# Nanobody mutations at a charged helical surface of a YdhG-like protein

A surface that mixes charged and nonpolar side chains poses two problems at once: a binder must cover the hydrocarbon and avoid burying charges without partners. The target here, a YdhG-like domain-containing protein, presents such a surface across its helices and adjoining loops. The binder is a nanobody (VHH) of 122 residues.

Target sequence: MPGERQTTIKKRNPKSLRGKEGKGGDSPSELIDARIKELSDWRGETLARVRILIKQADPEVVEEVKWRKPSNPAGVPVWSHAGMICTGETYKNVVKMTFAKGASLKDPSSLFNSSLEGNTRCAIDFHEGDNIDEKALKALIRAAVALNTKE

Starting nanobody: QVQLQESGGGLVQAGGSLRLSCAVSGSISEDYLMGWYRQAPGKQREFVASIFADGLKMYRDSVKGRFTISRDNAKNTVYLQMNSLKPEDTAVYYCNALPLAPPPGSPGDAYWGQGTQVTVSS

Folding the sequences together gives this model.
């Protein structure tokens, strides 16, 4: 555990940055920042760009990190508004964006290309060199938010 | 509004070097994810390198160790140093700026430059 540099005065910030803090871990947003920095390649770029587009499409979106386990201590980035919208998983050769209710969304630009046989979820697999259709992705996110808020 | 202008492209022999510059004009009070993309004839535009305001850098695997992205905030310029160039690096190179926190009501669309041609002869 790195040495504590602070002398006394302040209560510990529950959303600490590395090298500062107090009790607990980083906030979900700080954990997602760290994941992007750790990747440092096209997957980090893709995840960062997807995250920005999610926030642009839904400024009220809540960032979470779920399914943290000893075998996956970093967990999975999750974006929620009135329930889960989507997740952003990174693998060796793919960044996978899974929409929790993707099977119930219209997808006129055919963004979904993975997990197409399930009853509920659909996913977008991004590979190195894939272009992100920014307008279509933001529209899909807005549709997912609308679906959650109508239920 | 932000405008991006690339320069530094040209013809170079394989193994050579070029340095691309992207001059950023207009208001820059916002933070941007700044990057370089490239497009060869008949192919889709692809990511090359990007840099955050805090200096975090990301690279396409095929250019790691050969290309270096950097930024000079005093000059509002982003650079791409390209060493050990190969014929497969031949493309139009585009500068890109994606706003991290656009103002309310802004669509938040990325800004693109006009591109600069890099041609690497064998």
């Amino acid at each position: 555990m790195p040495g504590e540099r602070q002398t006394t005065i302040k209560k510990r910030n529950p959303k600490s940055l590395r090298g500062k803090e107090g009790k607990g871990g980083d906030s979900p947003s700080e954990l997602i920042d760290a994941r992007i920095k750790e990747l440092s390649d096209w997957r980090g770029e893709t995840l960062a760009r997807v995250r920005i587009l999610i926030k642009q499409a839904d400024p009220e979106v809540v960032e979470e990190v779920k399914w943290r386990k000893p075998s996956n201590p970093a967990g999975v980035p999750v974006w929620s508004h009135a329930g889960m919208i989507c997740t952003g998983e990174t693998y060796k050769n793919v960044v996978k964006m899974t929409f929790a209710k993707g099977a119930s969304l219209k997808d006129p630009s055919s963004l979904f290309n993975s997990s197409l046989e399930g009853n509920t979820r659909c996913a977008i697999d991004f590979h190195e060199g894939d272009n992100i259709d920014e307008k279509a992705l933001k529209a899909l996110i807005r549709a997912a938010v609308a679906l959650n808020t109508k239920e | 509004q932000v405008q991006l202008q690339e320069s530094g492209g040209g013809l170079v022999q394989a193994g050579g070097s070029l340095r691309l510059s992207c001059a950023v004009s207009g208001s820059i009070s916002e933070d941007y994810l700044m990057g370089w993309y490239r497009q060869a004839p008949g192919k889709q535009r692809e990511f090359v390198a990007s840099i955050f305001a805090d200096g975090l850098k990301m690279y396409r695997d095929s250019v790691k160790g050969r290309f270096t992205i950097s930024r000079d905030n005093a000059k509002n310029t982003v650079y791409l140093q390209m060493n050990s160039l190969k014929p497969e690096d031949t493309a139009v190179y585009y500068c890109n700026a994606l706003p991290l926190a656009p103002p309310p009501g802004s669509p938040g669309d990325a800004y693109w430059g006009q591109g600069t041609q890099v041609t690497v002869s064998s």

Every structure and binding outcome below comes from a predictive model's assessment of the interface, not from measurement. Numbering is sequential along each chain and follows no antibody scheme. All mutations are in the nanobody, and each design is compared with its parent, the best design up to that point.

## CDR3 position 98 and accompanying sites

The first design carries Leu98Phe, replacing a leucine that packs against target Arg49 and Ile52. It is expected to be a weaker binder. The model cannot place the complex with confidence, so no new contacts can be read, though a rigid ring may fit this spot less well than leucine.

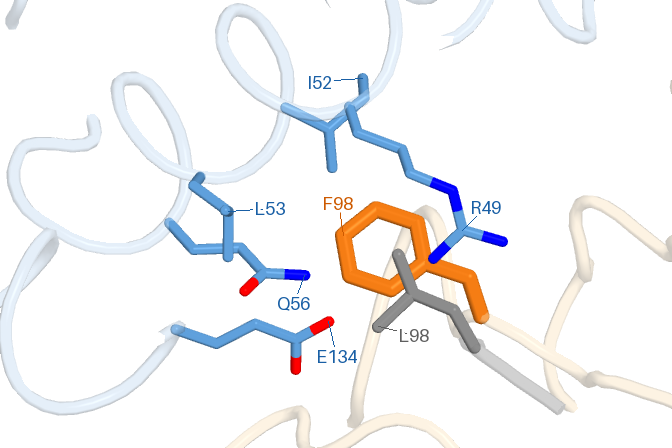
Leu98Phe near target Arg49 and Ile52, with the old side chain in gray, the new one in orange and target residues in blue. Dashes in these pictures mark polar contacts in a single prediction; the text goes by what most predictions agree on, which may be fewer bonds.

The next design combines Met58Phe, Leu98Lys, Leu100Ile and Pro107Arg. In the parent, Met58 of CDR2 lies against target Ile36, Ser40, Gly44 and Glu45. Leu100 joins Leu98 on target Ile52, and the Pro107 backbone hydrogen-bonds to target Lys138. The result is a large predicted loss. No reliable pose emerges, and the loss cannot be assigned to any one mutation.

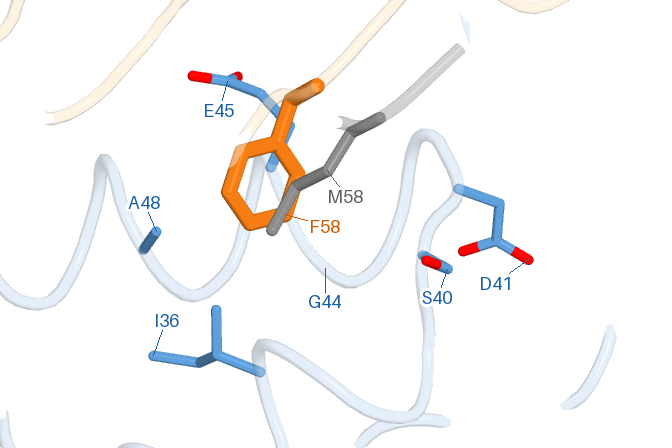
Met58Phe beside target Ile36, Ser40, Gly44 and Glu45.

Met58Phe and Leu98Lys are then combined with Leu33Ile and Ala110Asn. Leu33 in CDR1 rests on target Ile52, while Ala110 only grazes target Arg49 and Glu134. By the model, this design is far less likely to bind. Its pose is also uncertain, and the mutations shared with the previous design are plausible but unproven causes.

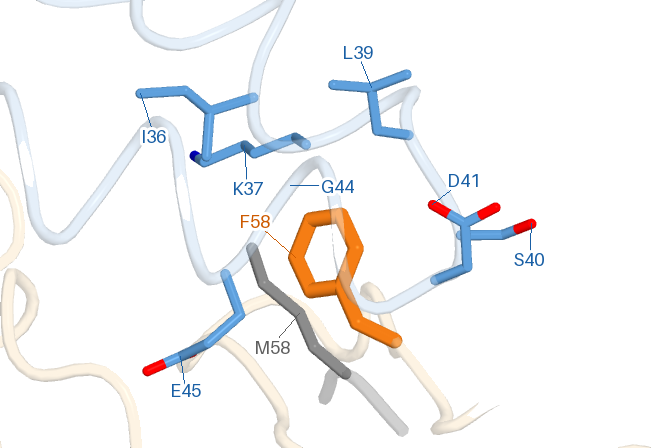
Met58Phe with target Ile36, Lys37, Ser40 and Glu45.

Another design pairs Leu98Lys with Lys57Thr, at a CDR2 position with no persistent target contact. It is expected to be a much weaker binder, and the model again settles on no pose. Leu98Lys, common to all three large losses, is the likeliest cause, although it is never tested alone. Lysine may give up leucine's packing without placing its charge usefully.

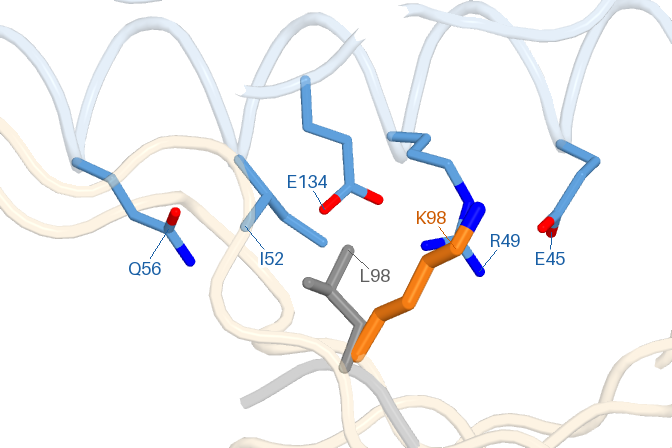
Leu98Lys laid onto the parent's pose, near target Glu45, Arg49 and Ile52.

## The Ser40 loop and the edges of the site

Tyr59Ser changes a CDR2 tyrosine that only brushes target Ser40, Asp41 and Trp42. The model gives a large predicted gain, and this design becomes the parent. The pose shifts, and the backbone of Ser59 hydrogen-bonds to that of target Ser40. Nanobody Phe52 and Met58 gain packing on target Ala48, and Asp54 on target Arg18. Because the new bond joins main chains, the benefit probably comes from removing a bulky ring and letting them approach.

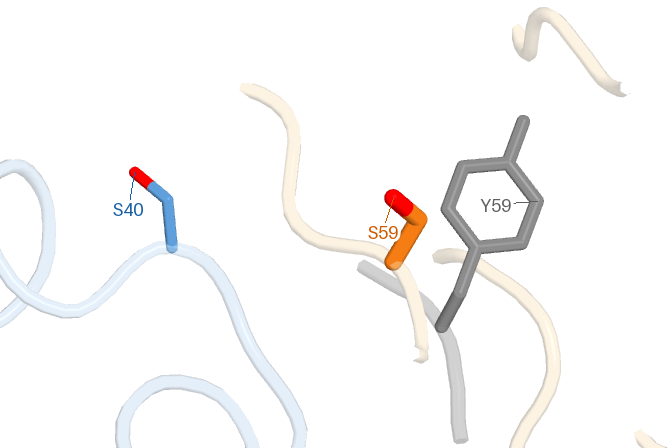
Tyr59Ser next to target Ser40.

Phe52His and Ser59Asp alter that backbone-bonded serine and the phenylalanine now lying on target Arg18 and Ala48. A much weaker binder is expected, with no dependable pose. Histidine offers a more polar ring, and aspartate brings negative charge near a target loop that already holds Asp41. Either could account for the loss.

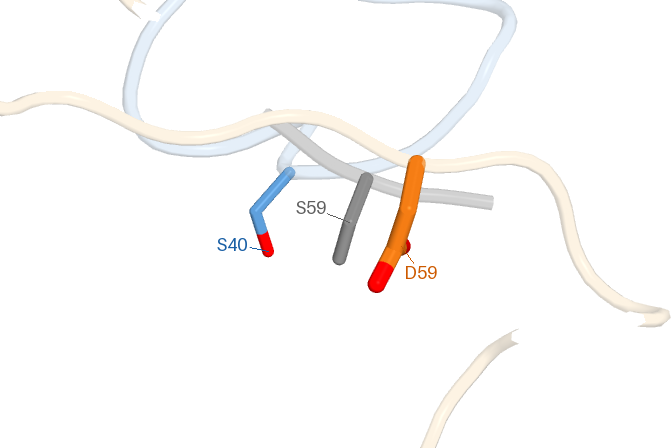
Ser59Asp next to target Ser40.

Asp31Ser replaces a CDR1 residue that makes only glancing contact with target Ser16. The outcome is a large predicted loss. Ser31 has no steady partner, and nanobody Asp54 leaves target Arg18. These small changes do not explain the size of the effect.

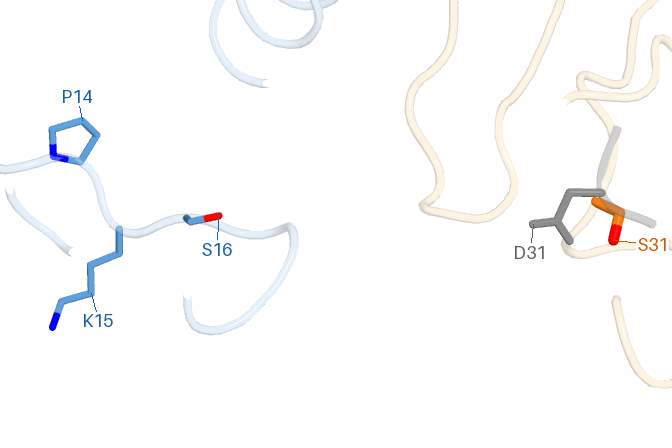
Asp31Ser near target Pro14, Lys15 and Ser16.

Leu98Tyr returns to the leucine on target Arg49 and Ile52. This design is far less likely to bind, by the model, and cannot be positioned reliably. Together with the phenylalanine result, it suggests that aromatic rings suit position 98 poorly, even with a hydroxyl available for hydrogen bonding.

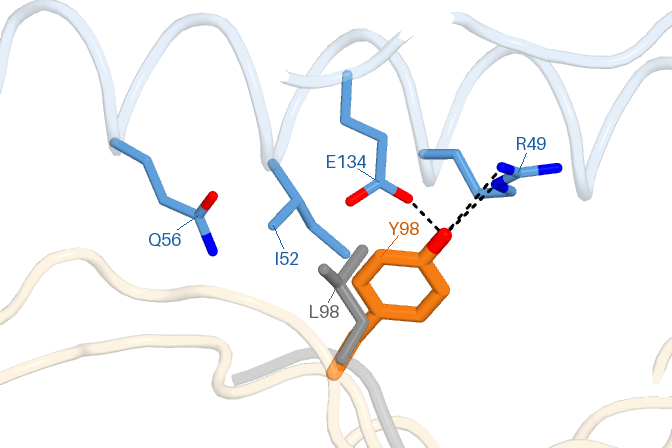
Leu98Tyr among target Arg49, Ile52, Gln56 and Glu134.

## CDR2 along Ile36, Lys37 and Gly44

Leu56Phe and Leu100Ile are made together. Leu56 packs on target Arg18 and Lys37, and Leu100 on target Ser16, Leu17 and Ile52. The design is expected to be a stronger binder and becomes the parent, carrying Ser59 with it. In a shifted pose, Phe56 covers target Ile36 and Lys37, while Ile100 meets target Gln6 and Ile52. Nanobody Phe52 leaves target Ala48, Asp54 leaves target Arg18, and Met58 leaves target Ile36. The ring may usefully take over the coverage of Ile36, but the two mutations share the credit.

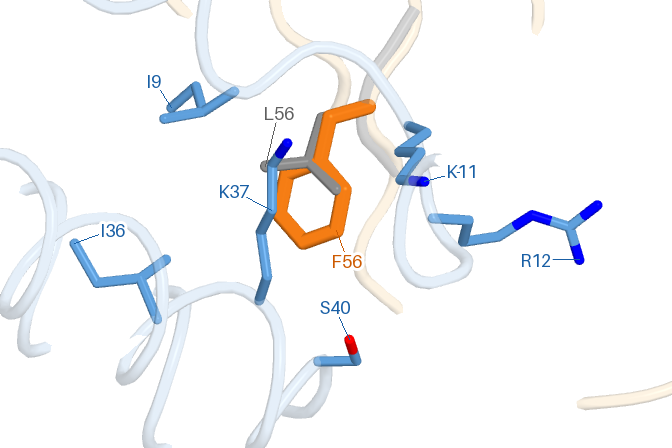
Leu56Phe near target Ile36 and Lys37, with the old binder laid onto the new pose.

Asp54Asn and Ala101Gly change residues that lack steady target contacts in this parent. A large predicted loss follows, with no trustworthy pose, and the parent's contacts offer no explanation. Removing a negative charge near basic target residues could matter, as could the added flexibility of glycine in CDR3.

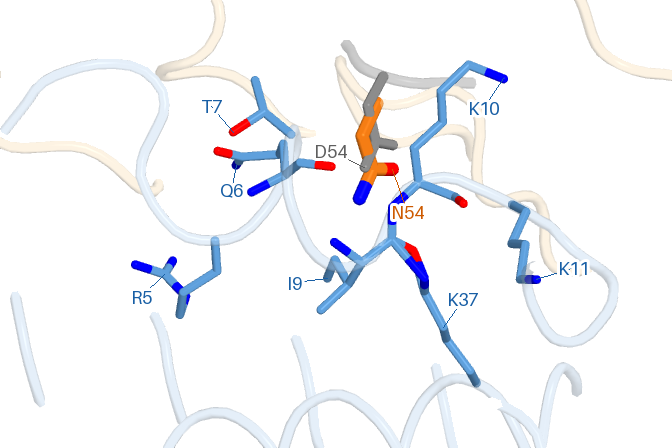
Asp54Asn laid onto the parent's pose, near target Arg5, Lys10, Lys11 and Lys37.

Phe56Ile exchanges the ring on target Ile36 and Lys37 for a branched aliphatic side chain. By the model, the design is less likely to bind. Ile56 keeps Lys37 but misses Ile36, while nanobody Phe52 regains target Ala48. The shorter side chain probably leaves Ile36 less well covered in this pose.

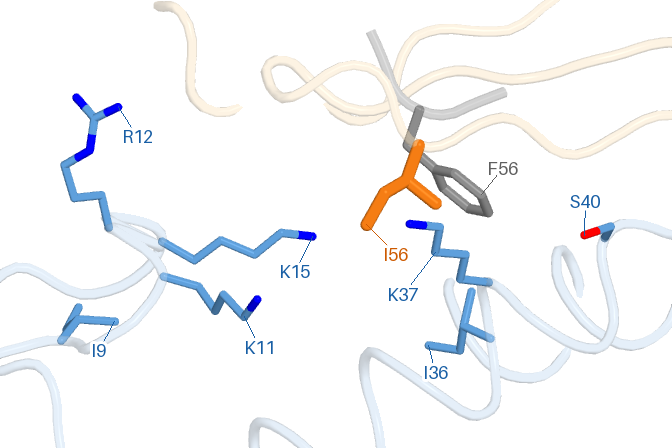
Phe56Ile beside target Ile36 and Lys37.

Met58Tyr replaces the methionine lying across target Ser40, Gly44 and Glu45. This design is expected to be a much weaker binder. Tyr58 keeps those contacts, adds target Leu39 and hydrogen-bonds to the backbone of target Ile36, and nanobody Asp54 gains a salt bridge to target Lys37. However, Phe56 loses Ile36, and the backbone bonds from Ser59 to target Ser40 and from Ala110 to target Glu134 disappear. The ring seems to make its own contacts at the expense of the surrounding fit, where flexible methionine can conform to the surface.

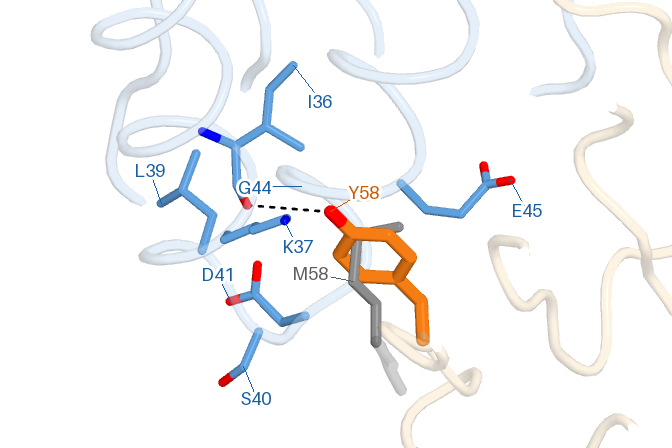
Met58Tyr among target Ile36, Leu39, Ser40, Gly44 and Glu45.

Phe56Trp enlarges the ring on target Ile36 and Lys37, and the accompanying Asp109Glu lengthens a CDR3 acid that pairs with target Lys135 and Lys138. The combination gives a predicted loss. Trp56 retains only Lys37 and Glu109 only Lys135, although nanobody Asp54 gains a salt bridge to Lys37. Each larger side chain drops a partner, so either may be responsible.

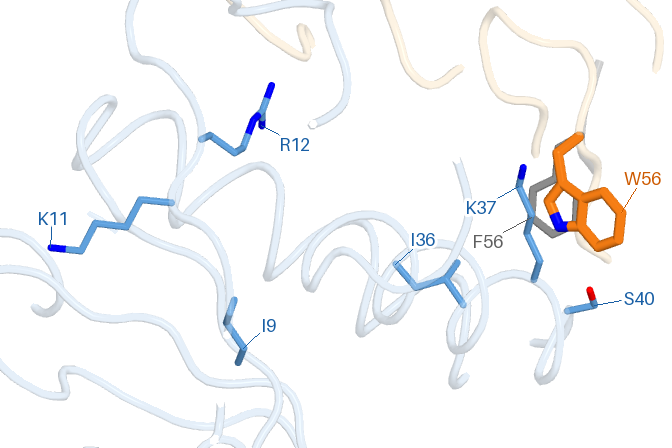
Phe56Trp beside target Ile36 and Lys37.

## The charges at Lys37, Glu45 and Arg49

One design combines Asp31Ile, Phe56Ile, Lys57Pro and Leu98Arg. In the parent, Asp31 has no stable contact, Phe56 covers target Ile36 and Lys37, Lys57 skims target Ser40, and Leu98 packs on target Arg49 and Ile52. The design is more likely to bind, by the model, and becomes the parent.

The pose shifts again. Arg98 forms a salt bridge with target Glu45 and packs against target Arg49 despite their like charges. Ile56 touches Lys37, Pro57 remains marginal, and Ile31 has no steady partner. Nanobody Tyr32 now covers target Ala48 and Ile52, and Phe52 reaches Lys37. In exchange, Leu33 leaves Ile52, and the hydrogen bonds from Asn96 to target Arg49 and from the Pro99 backbone to target Gln56 are lost.

Arginine's longer reach and flat guanidinium group may allow pairing and stacking that lysine cannot match, but no design isolates its contribution. Phe56Ile, a predicted loss on its own, is evidently tolerated in this combination.

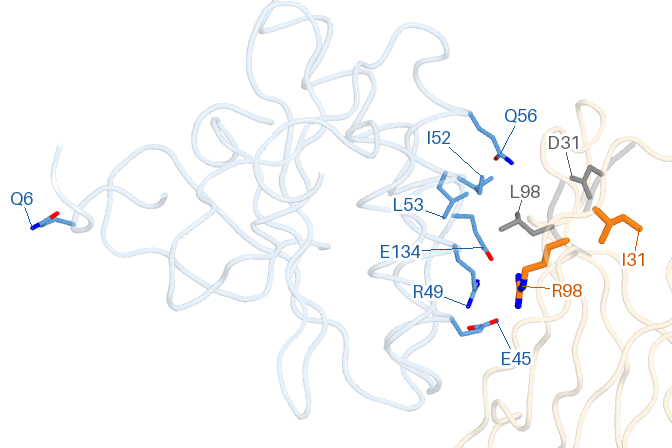
Leu98Arg and Asp31Ile, with target residues including Gln6, Glu45, Arg49 and Ile52.

Asp54Glu adds a methylene to the aspartate that now forms a salt bridge with target Lys37. The model gives a large predicted loss and no confident placement. Since the charge is unchanged, side-chain length or the shape of the CDR2 turn probably matters.

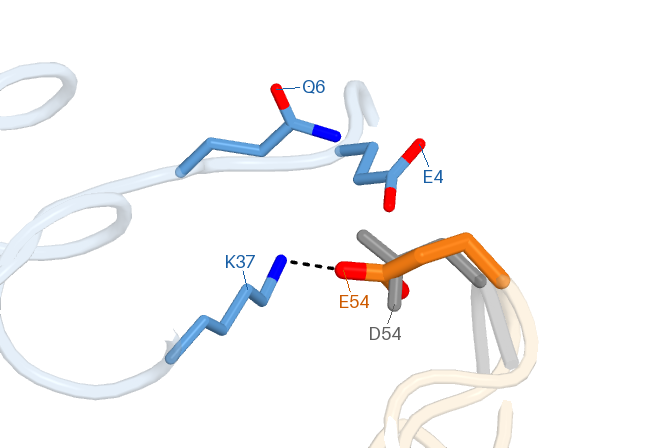
Asp54Glu near target Glu4, Gln6 and Lys37.

Tyr32Phe and Asp109Tyr come next. Tyr32 packs on target Ala48 and Ile52, and Asp109 now pairs with target Arg49 while lying against the like-charged target Glu134. A much weaker binder is expected. The pose is unresolved, so the effects of removing the hydroxyl and the acid cannot be separated here.

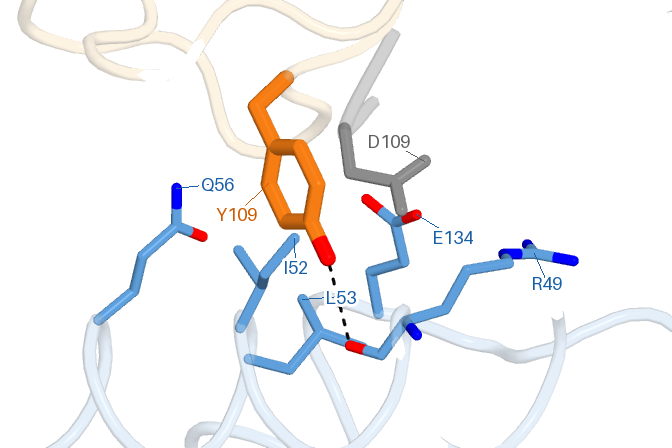
Asp109Tyr near target Arg49, Ile52 and Glu134.

Asp109Tyr is also made alone, replacing the same partner of target Arg49. It is far less likely to bind, by the model. Tyr109 makes only slight contact with target Gln56. Nanobody Arg98 switches from target Glu45 to Glu134, Tyr32 trades target Ala48 for a hydrogen bond to target Asp33, and Met58 loses target Asp41. Asp109 probably holds the charge network in place by offsetting Arg49 beside Arg98. Its replacement could be enough to explain the previous design's loss.

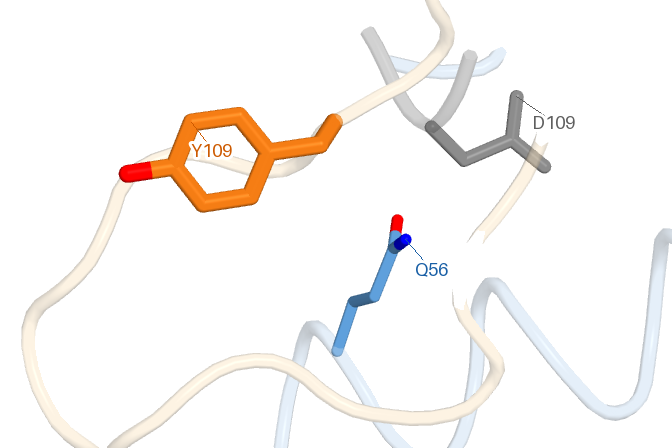
Asp109Tyr near target Gln56, with the old binder laid onto the new pose.

## The interface as a whole

The best design overall is the one that introduces Arg98. It differs from the start by Asp31Ile, Leu56Ile, Lys57Pro, Tyr59Ser, Leu98Arg and Leu100Ile. Its interface is modelled with confidence, and it is expected to be a much stronger binder than the starting nanobody.

Final nanobody: QVQLQESGGGLVQAGGSLRLSCAVSGSISEIYLMGWYRQAPGKQREFVASIFADGIPMSRDSVKGRFTISRDNAKNTVYLQMNSLKPEDTAVYYCNARPIAPPPGSPGDAYWGQGTQVTVSS

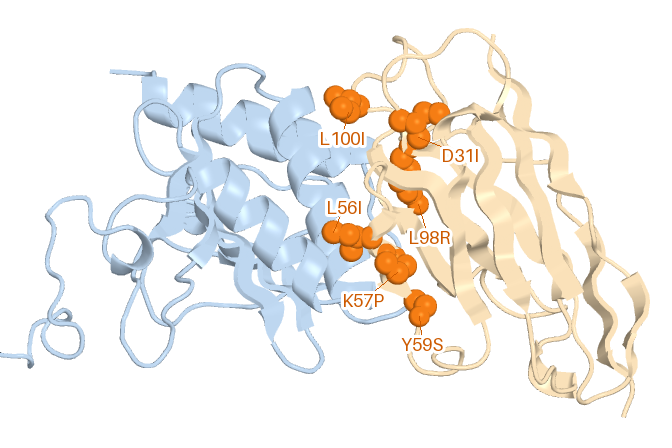
The final complex, with the target in pale blue, the binder in pale orange and the side chains that differ from the start as orange spheres.

The predictions favor nonpolar coverage of the target helices, with nanobody Tyr32 on Ala48 and Ile52, Phe52 on Ile36, Lys37 and Ala48, and a flexible Met58 over Gly44 and Glu45. At position 56 they favor a medium-sized hydrophobic residue against target Lys37, with the choice depending on its neighbors. A small, uncharged residue at 59 appears to permit the backbone bond to target Ser40.

The favored charge pairs join nanobody Asp54 to target Lys37, Arg98 to target Glu45, and Asp109 to target Arg49. The framework adds untested contacts, from Tyr37 to target Glu45, Phe47 to target Trp42, and Arg60 to target Glu128, while Ile100 and Pro102 meet target Gln56.

The predictions disfavor aromatic rings at nanobody positions 58 and 98, tyrosine at 59 or 109, serine at 31, glutamate at 54 and, less certainly, lysine at 98. Across these designs, a side chain that preserves the surrounding fit fares better than one that adds contacts while displacing others.